# Side-chain changes in a minibinder against a Comamonas DUF4124 domain-containing protein

The target is a DUF4124 domain-containing protein from Comamonas.

Target sequence: MRKDRCVAALAMVMLASAGASHAQKSPSTTMVYSCVDAGGRRLTADRPIPACADREQQVTMPGGAVRTVGPTYSERERAEQAAQQRREAEERYRANDGKRRERALATRFPTKAAHDAERAEAVDVLRAQIRIVQERRTFLLEDRQKIDQDMEFYKKDPSKAPAPLQARLEGNRRDFKEVDEQIATINEEIKATNLRFDEEAQNLKPYWTPAASK

Starting binder sequence: MSKEEKFLKKERAKATKDFLKLISDFEEYEEKEGASDEEIEEFKKEVRKYIKLFKWLIRQIEKAKKK

Computed backbone of the complex, before any changes:
Amino acid sequence: MRKDRCVAALAMVMLASAGASHAQKSPSTTMVYSCVDAGGRRLTADRPIPACADREQQVTMPGGAVRTVGPTYSERERAEQAAQQRREAEERYRANDGKRRERALATRFPTKAAHDAERAEAVDVLRAQIRIVQERRTFLLEDRQKIDQDMEFYKKDPSKAPAPLQARLEGNRRDFKEVDEQIATINEEIKATNLRFDEEAQNLKPYWTPAASK
Amino acid sequence: MSKEEKFLKKERAKATKDFLKLISDFEEYEEKEGASDEEIEEFKKEVRKYIKLFKWLIRQIEKAKKK
Repeated sequence: MRKDRCVAALAMVMLASAGASHAQKSPSTTMVYSCVDAGGRRLTADRPIPACADREQQVTMPGGAVRTVGPTYSERERAEQAAQQRREAEERYRANDGKRRERALATRFPTKAAHDAERAEAVDVLRAQIRIVQERRTFLLEDRQKIDQDMEFYKKDPSKAPAPLQARLEGNRRDFKEVDEQIATINEEIKATNLRFDEEAQNLKPYWTPAASK
Repeated sequence: MSKEEKFLKKERAKATKDFLKLISDFEEYEEKEGASDEEIEEFKKEVRKYIKLFKWLIRQIEKAKKK
């Protein structure tokens, strides 16, 4: 694409004053600081002005050159600013780390269907485990029925049962407790797995829309 | 060998038999019909489920041996 027209230039008229004509005495020894304080008073000094530490000051060099110096802060104020900047930087880092993790999940699960399939796979593994533990529980129930038949003869005083029979009963009770605890643990893992996938799905929902998938 | 260990080894044997049948059925199907990318992926998912189940069973058997 070609442009043949010039942009209109604004002419800035600089008064190149010949005007270092007054007050040129001993420029090499004195810097003059000036500022406007909070009350609107113009201040001048031969040192940085404490009342203007929170704002810009003008400094006139020996020889008449003028420049601006930024705010000066006390050591405590600089420490507070640094601490705040560090907290803000940490917050940005945590947010960026969360977004990076979220984008990695979105790449791995580009659709709701893909995420649902992964959930199903994880839960199916846990359900296979609980099925096995439930089969063991059924075996323990069948064994308990046999133990209870033999214990019927000692119903009035179970402590009179032969020691081998008492040991079978106690072993069966202990094994039942262990199996029931195992079932509870696996069910909690299923709940935790579904909760994790539910949270991921909420976070990934914006990525599963056509406008966000790009 | 404990009753628990013997039970778990029986369950491992059942899972092994089912896993070998899964592999054999898929190989026969692929040879005769060919497998789509989706069918291959479904097969891979089933294999991963069995691997995780075997890892869990091995840990349970090891725990049962320590009793």

The structures and outcomes described here are computed predictions, and none has been checked by measurement.

## The binder's second helix

Round 1 changes the binder's Arg48 to Tyr, which is expected to reduce affinity. From the second helix, arginine forms a salt bridge with the target's Glu121, whereas the uncharged tyrosine finds no lasting partner. The binder's Lys49 also stops packing against the target's Asp124, and new packing by its Lys3 and Lys45 apparently does not compensate. The starting design remains the running best.

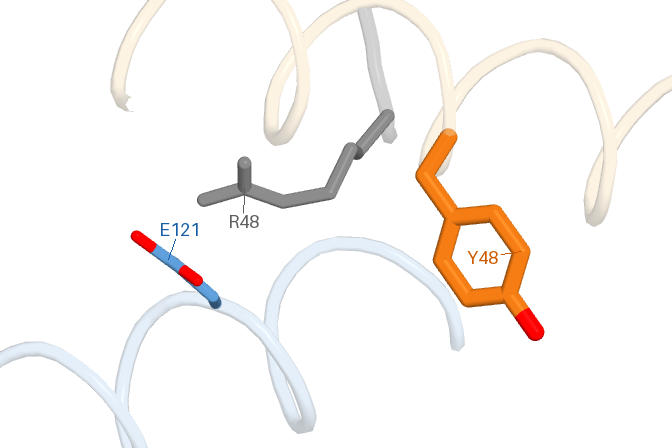
Arg48 to Tyr, with the old side chain in gray, the new one in orange and the target's Glu121 in blue. These views use one predicted model apiece and draw its polar contacts as dashes; a bond that most other predictions lack is treated as absent in the text.

Round 2 changes Gln60 to Lys, further along the same helix, and predicted affinity holds level. Glutamine makes a hydrogen bond to the target's Gln182, which lysine only grazes. That bond therefore seems dispensable, at least when another flexible, polar side chain fills the space. Gln60 stays.

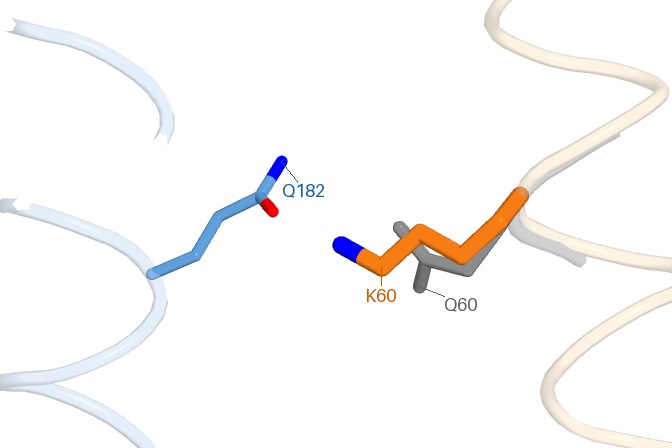
Gln60 to Lys, beside the target's Gln182.

Round 3 changes Ile58 to Glu, for a predicted gain. Neither side chain keeps contact with the target, but elsewhere on the helix the binder's Lys52 gains a salt bridge to the target's Glu121. The benefit is probably indirect, perhaps through a small adjustment in how the helix sits. Glu58 is carried forward in the new running best.

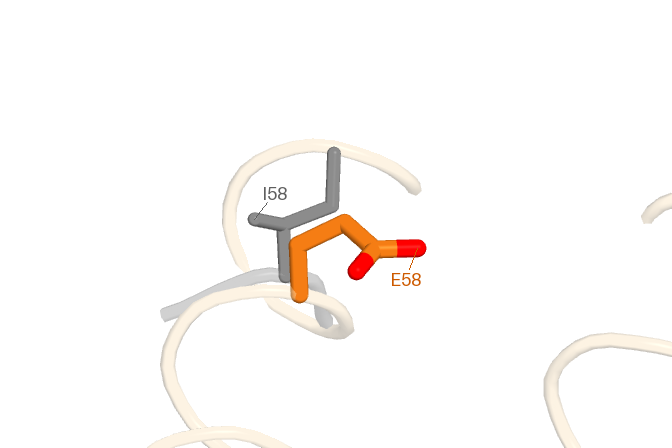
Ile58 to Glu, with no target residue near enough to draw.

In round 4, changing Lys45 to Asn is expected to make little difference. At this earlier point on the second helix, lysine only skims the target's Ala117 and Glu121, and asparagine skims Glu121 alone. There appears to be little contact to lose, and the running best keeps its lysine.

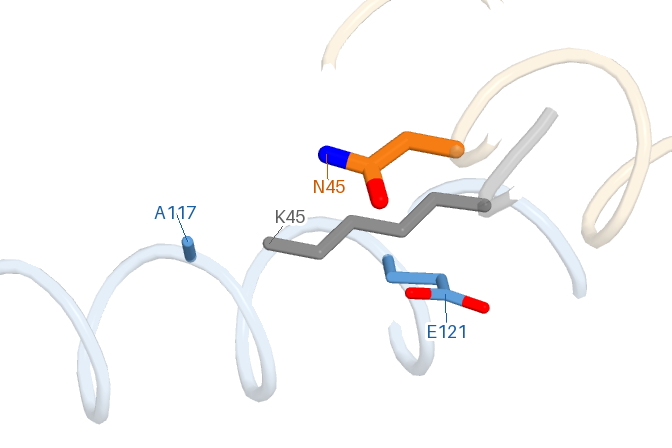
Lys45 to Asn, with the target's Ala117 and Glu121.

Round 5 changes Arg48 to Ile and is expected to hurt. The hydrophobic isoleucine cannot pair with the target's Glu121 and has no stable contact of its own. The binder's Lys52 loses its bridge to that glutamate too, although Lys45 now rests against it. As with tyrosine, the disturbance reaches beyond the changed residue, and Arg48 is retained.

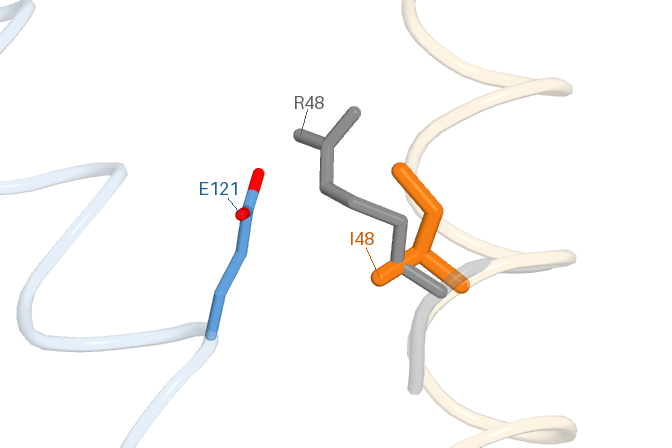
Arg48 to Ile, near the target's Glu121.

## The ends of the binder chain

Round 6 changes Lys67 to His, and the result is a predicted loss. This C-terminal lysine lies just beyond the second helix and forms a salt bridge with the target's Glu178. Histidine, shorter and mostly neutral, holds no target residue, and the binder shifts its position. The charge pair may help locate this end of the chain, and Lys67 stays.

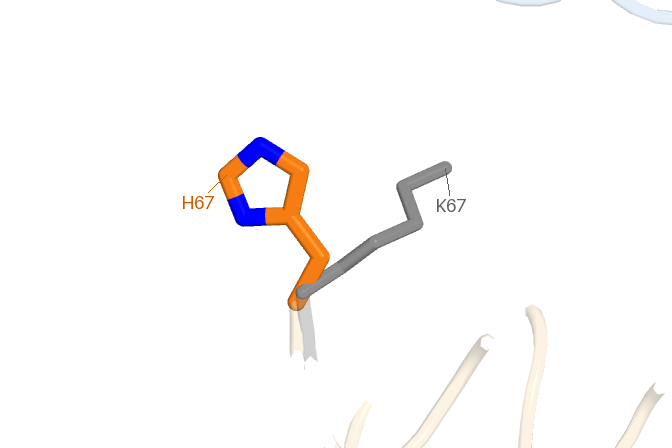
Lys67 to His, with the old binder overlaid on the new pose and no target residue close enough to show.

Round 7 changes Lys3 to Glu, at the start of the first helix, with no appreciable effect on predicted affinity. Lysine pairs with the target's Asp143 but also lies near its positively charged Arg168. Glutamate merely brushes the target's Arg136 and Phe139. Losing an attraction and a repulsion together may roughly cancel out, and the change is not adopted.

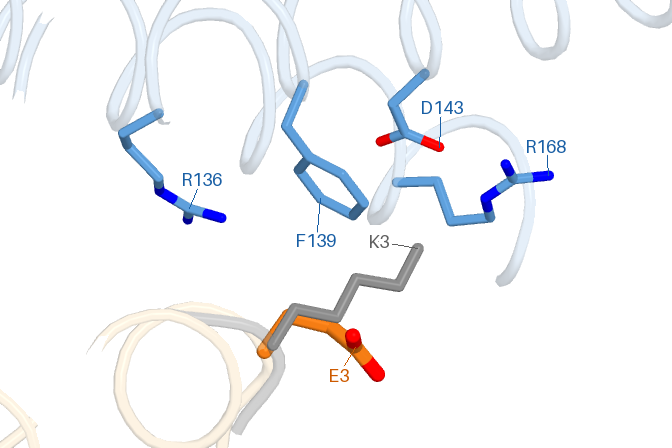
Lys3 to Glu, with the target's Arg136, Phe139, Asp143 and Arg168.

## The second helix and the target helices opposite

Round 8 changes Tyr50 to Phe, which is expected to enhance affinity. Neither ring has a persistent contact with the target, so the contacts do not explain the result. Removing the hydroxyl might suit the binder's own packing. The running best now carries Phe50 along with Glu58.

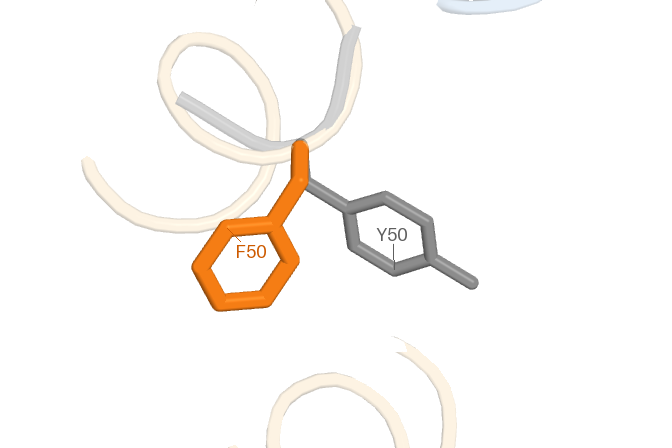
Tyr50 to Phe, with no target residue within drawing distance.

Round 9 changes Arg48 to Asn and is predicted to be neutral. The salt bridge to the target's Glu121 gives way to a glancing touch, so loss of that bridge alone cannot explain rounds 1 and 5. Unlike tyrosine and isoleucine, the small, polar asparagine leaves neighbouring contacts intact, which may be the difference, though the running best has also changed since then. Arg48 remains.

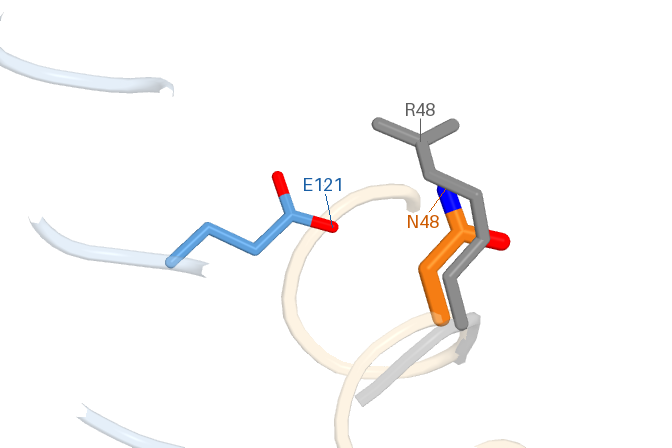
Arg48 to Asn, next to the target's Glu121.

In round 10, changing Trp56 to Gln brings a large predicted loss. Tryptophan lays its broad ring against the target's Gln129, Ile132 and Val133 and makes a hydrogen bond to Gln129. With glutamine, the binder cannot be placed reliably on the target. Glutamine can form hydrogen bonds but probably offers too little nonpolar surface for this patch, and the change is discarded.

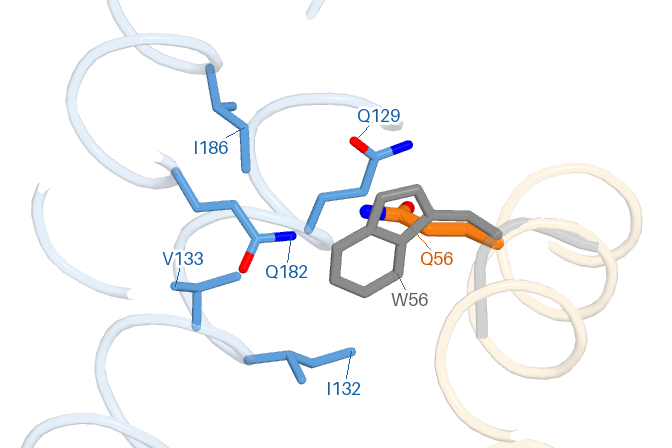
Trp56 to Gln, overlaid on the earlier pose, with the target's Gln129, Ile132, Val133, Gln182 and Ile186.

Round 11 changes Gln60 to Phe and is expected to reduce affinity sharply. In place of a complex with a hydrogen bond to the target's Gln182, there is no dependable bound arrangement. Lysine gives up the same bond harmlessly in round 2, so the likelier problem is a rigid, bulky, nonpolar ring at a polar site. The running best keeps Gln60.

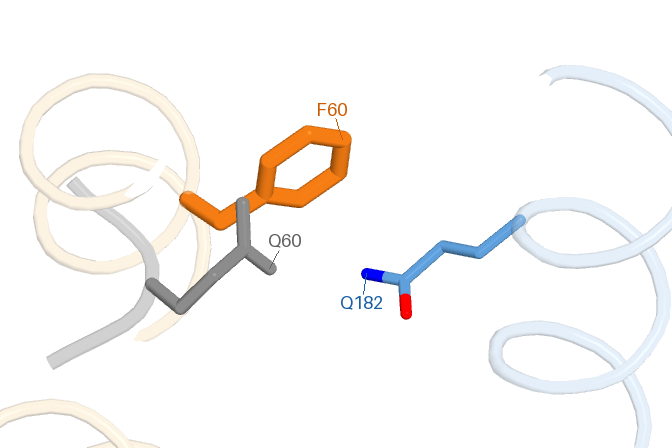
Gln60 to Phe, alongside the target's Gln182.

Round 12 changes Trp56 to Val, which is expected to hurt badly. The binder's position becomes too uncertain to assign new contacts. Valine is hydrophobic, but it is presumably too short to cover the target's Ile132 and Val133 as tryptophan does, and its side chain cannot hydrogen-bond to Gln129. Trp56 is kept.

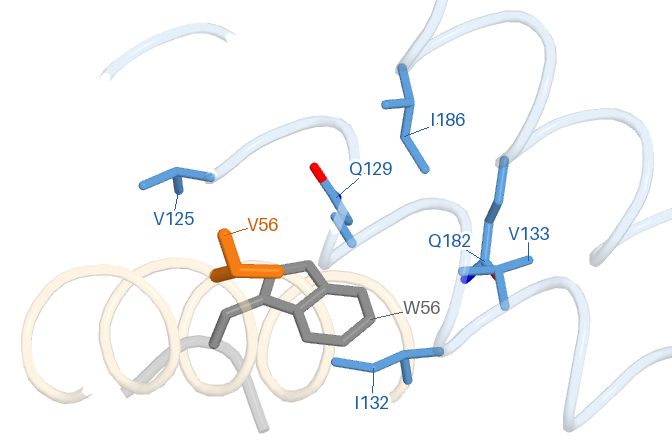
Trp56 to Val, among target residues including Val125, Gln129, Ile132 and Val133.

Round 13 changes Lys49 to Gln, and a large predicted loss follows. Lysine lies along the target's Glu121, Asp124 and Val125, pairing its charged tip with Asp124. Glutamine still packs against Glu121 and Val125 and adds a hydrogen bond to the Glu121 backbone, but it lets go of Asp124. The binder's Leu53 also comes away from the target's Ala128. A neutral hydrogen bond seems a poor substitute for a positive charge here, and Lys49 stays.

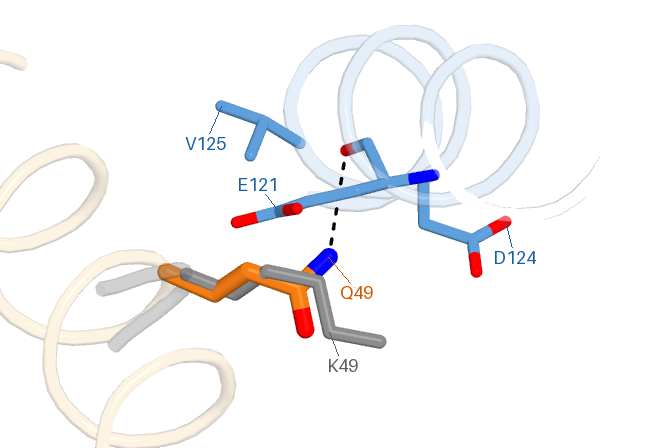
Lys49 to Gln, with the target's Glu121, Asp124 and Val125.

Round 14 changes Trp56 to Leu and is expected to reduce affinity greatly. Leucine still meets the target's Gln129, Ile132 and Val133, but the hydrogen bond is gone and the binder moves. Its Glu4 and Phe7 lose their packing against the target's Arg136, and its Asp25 approaches the like-charged Glu121. New salt bridges from the binder's Glu11 and Lys21 to the target's Arg131 and Glu121, respectively, do not appear to repay this. The running best is unchanged.

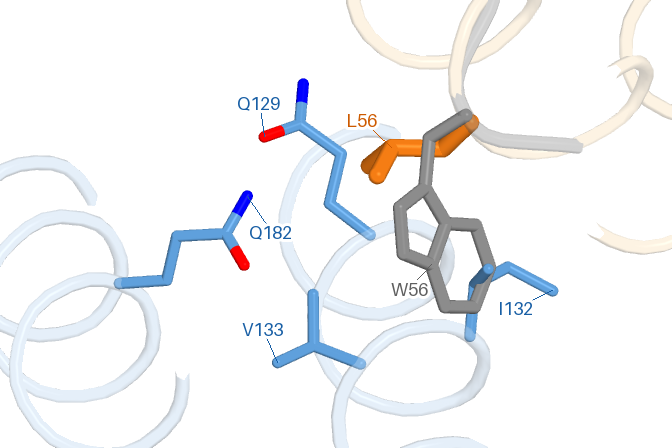
Trp56 to Leu, with the old binder overlaid on the new pose beside the target's Gln129, Ile132, Val133 and Gln182.

In round 15, changing Trp56 to Phe gives a steep predicted loss. The smaller ring reaches the target's Gln129 and Val133 but lacks the hydrogen bond and misses Ile132, which also loses contact with the binder's Glu11. An aromatic ring alone seems insufficient. Tryptophan, which stays, probably suits this site because it combines a wide surface with a hydrogen-bond donor.

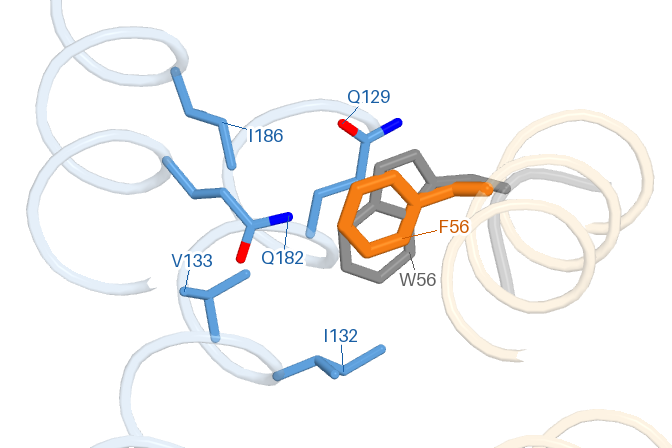
Trp56 to Phe, with the target's Gln129, Ile132, Val133, Gln182 and Ile186.

Round 16 changes Lys45 to Arg and is expected to help. In the running best, lysine by now rests against the target's Glu121, and arginine extends that packing to Ala117. Its longer side chain and flat guanidinium group plausibly cover more of the target helix while keeping a positive charge near an acidic surface. Arg45 joins Phe50 and Glu58 in the running best.

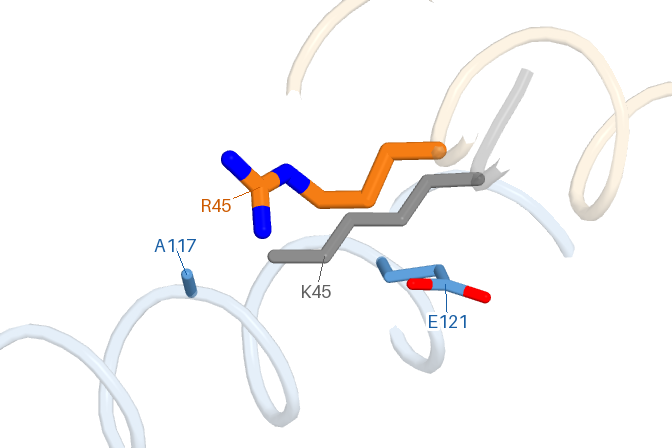
Lys45 to Arg, beside the target's Ala117 and Glu121.

## The first helix and the target's Glu135

Round 17 changes Lys14 to Arg, leaving predicted affinity about the same. From the first helix, either side chain forms a salt bridge with the target's Glu135, but arginine also comes near the target's positively charged Arg131. The larger group seems to bring no net advantage, and Lys14 is retained.

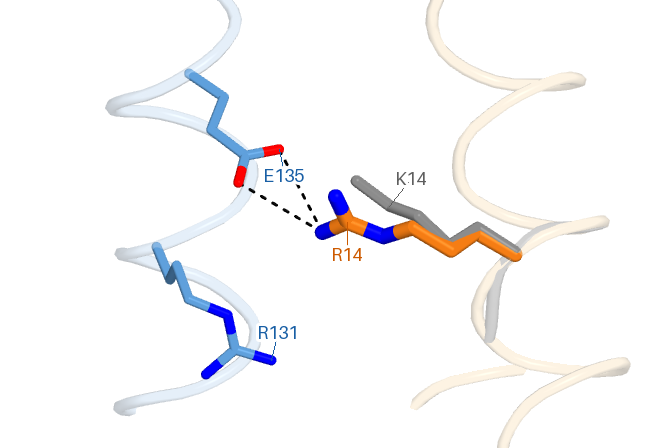
Lys14 to Arg, with the target's Arg131 and Glu135.

Round 18 changes Glu11 to Gln, with neither a predicted gain nor a loss. Both residues lie against the target's Ile132, and glutamine replaces a like-charge approach to Glu135 with a hydrogen bond. However, the binder's Lys14 loses its salt bridge to that same glutamate, which may offset the benefit. Glu11 stays.

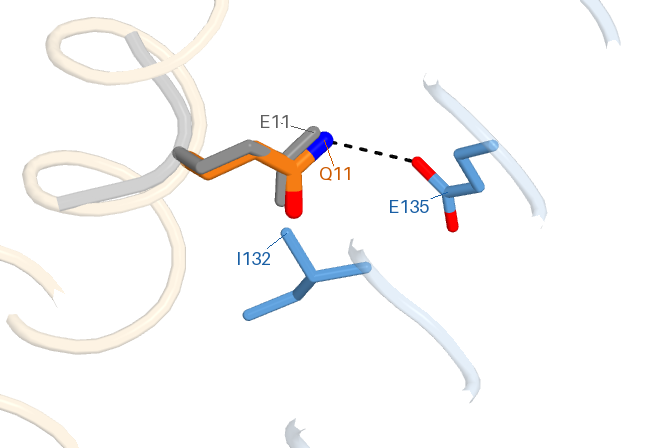
Glu11 to Gln, near the target's Ile132 and Glu135.

## The whole interface

The best design overall comes from round 16. It combines Ile58 to Glu, Tyr50 to Phe and Lys45 to Arg, for a large predicted gain over the start, and its interface is modelled with confidence.

Final binder sequence: MSKEEKFLKKERAKATKDFLKLISDFEEYEEKEGASDEEIEEFKREVRKFIKLFKWLERQIEKAKKK

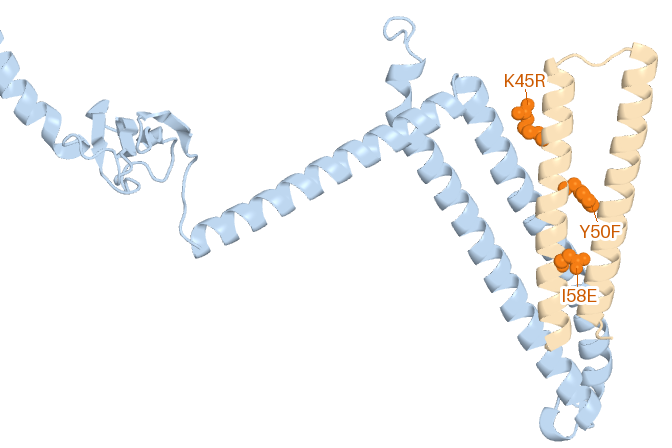
The final complex, with the target in pale blue, the binder in pale orange and the side chains that differ from the start as orange spheres.

The predictions favor a binder with tryptophan at position 56, covering the target's Ile132 and Val133 and hydrogen-bonding to Gln129. The binder's Phe7, Leu53 and Leu57 add hydrophobic packing around Ile132, although none is varied here. Positive side chains are favored opposite the target's acidic residues: Lys49 at Asp124, Lys67 at Glu178, and Arg45, Arg48 and Lys52 around Glu121. Away from direct contact, Phe50 and Glu58 are preferred.

The changes predicted to cost most are replacing Trp56 with a smaller residue, trading Lys49 for neutral glutamine, and putting phenylalanine at position 60. Tyrosine or isoleucine at 48 and histidine at 67 are also disfavored. The polar replacements tried at binder positions 3, 11, 14, 48 and 60 are tolerated, which suggests that a salt bridge or hydrogen bond is best judged together with what happens to its neighbours.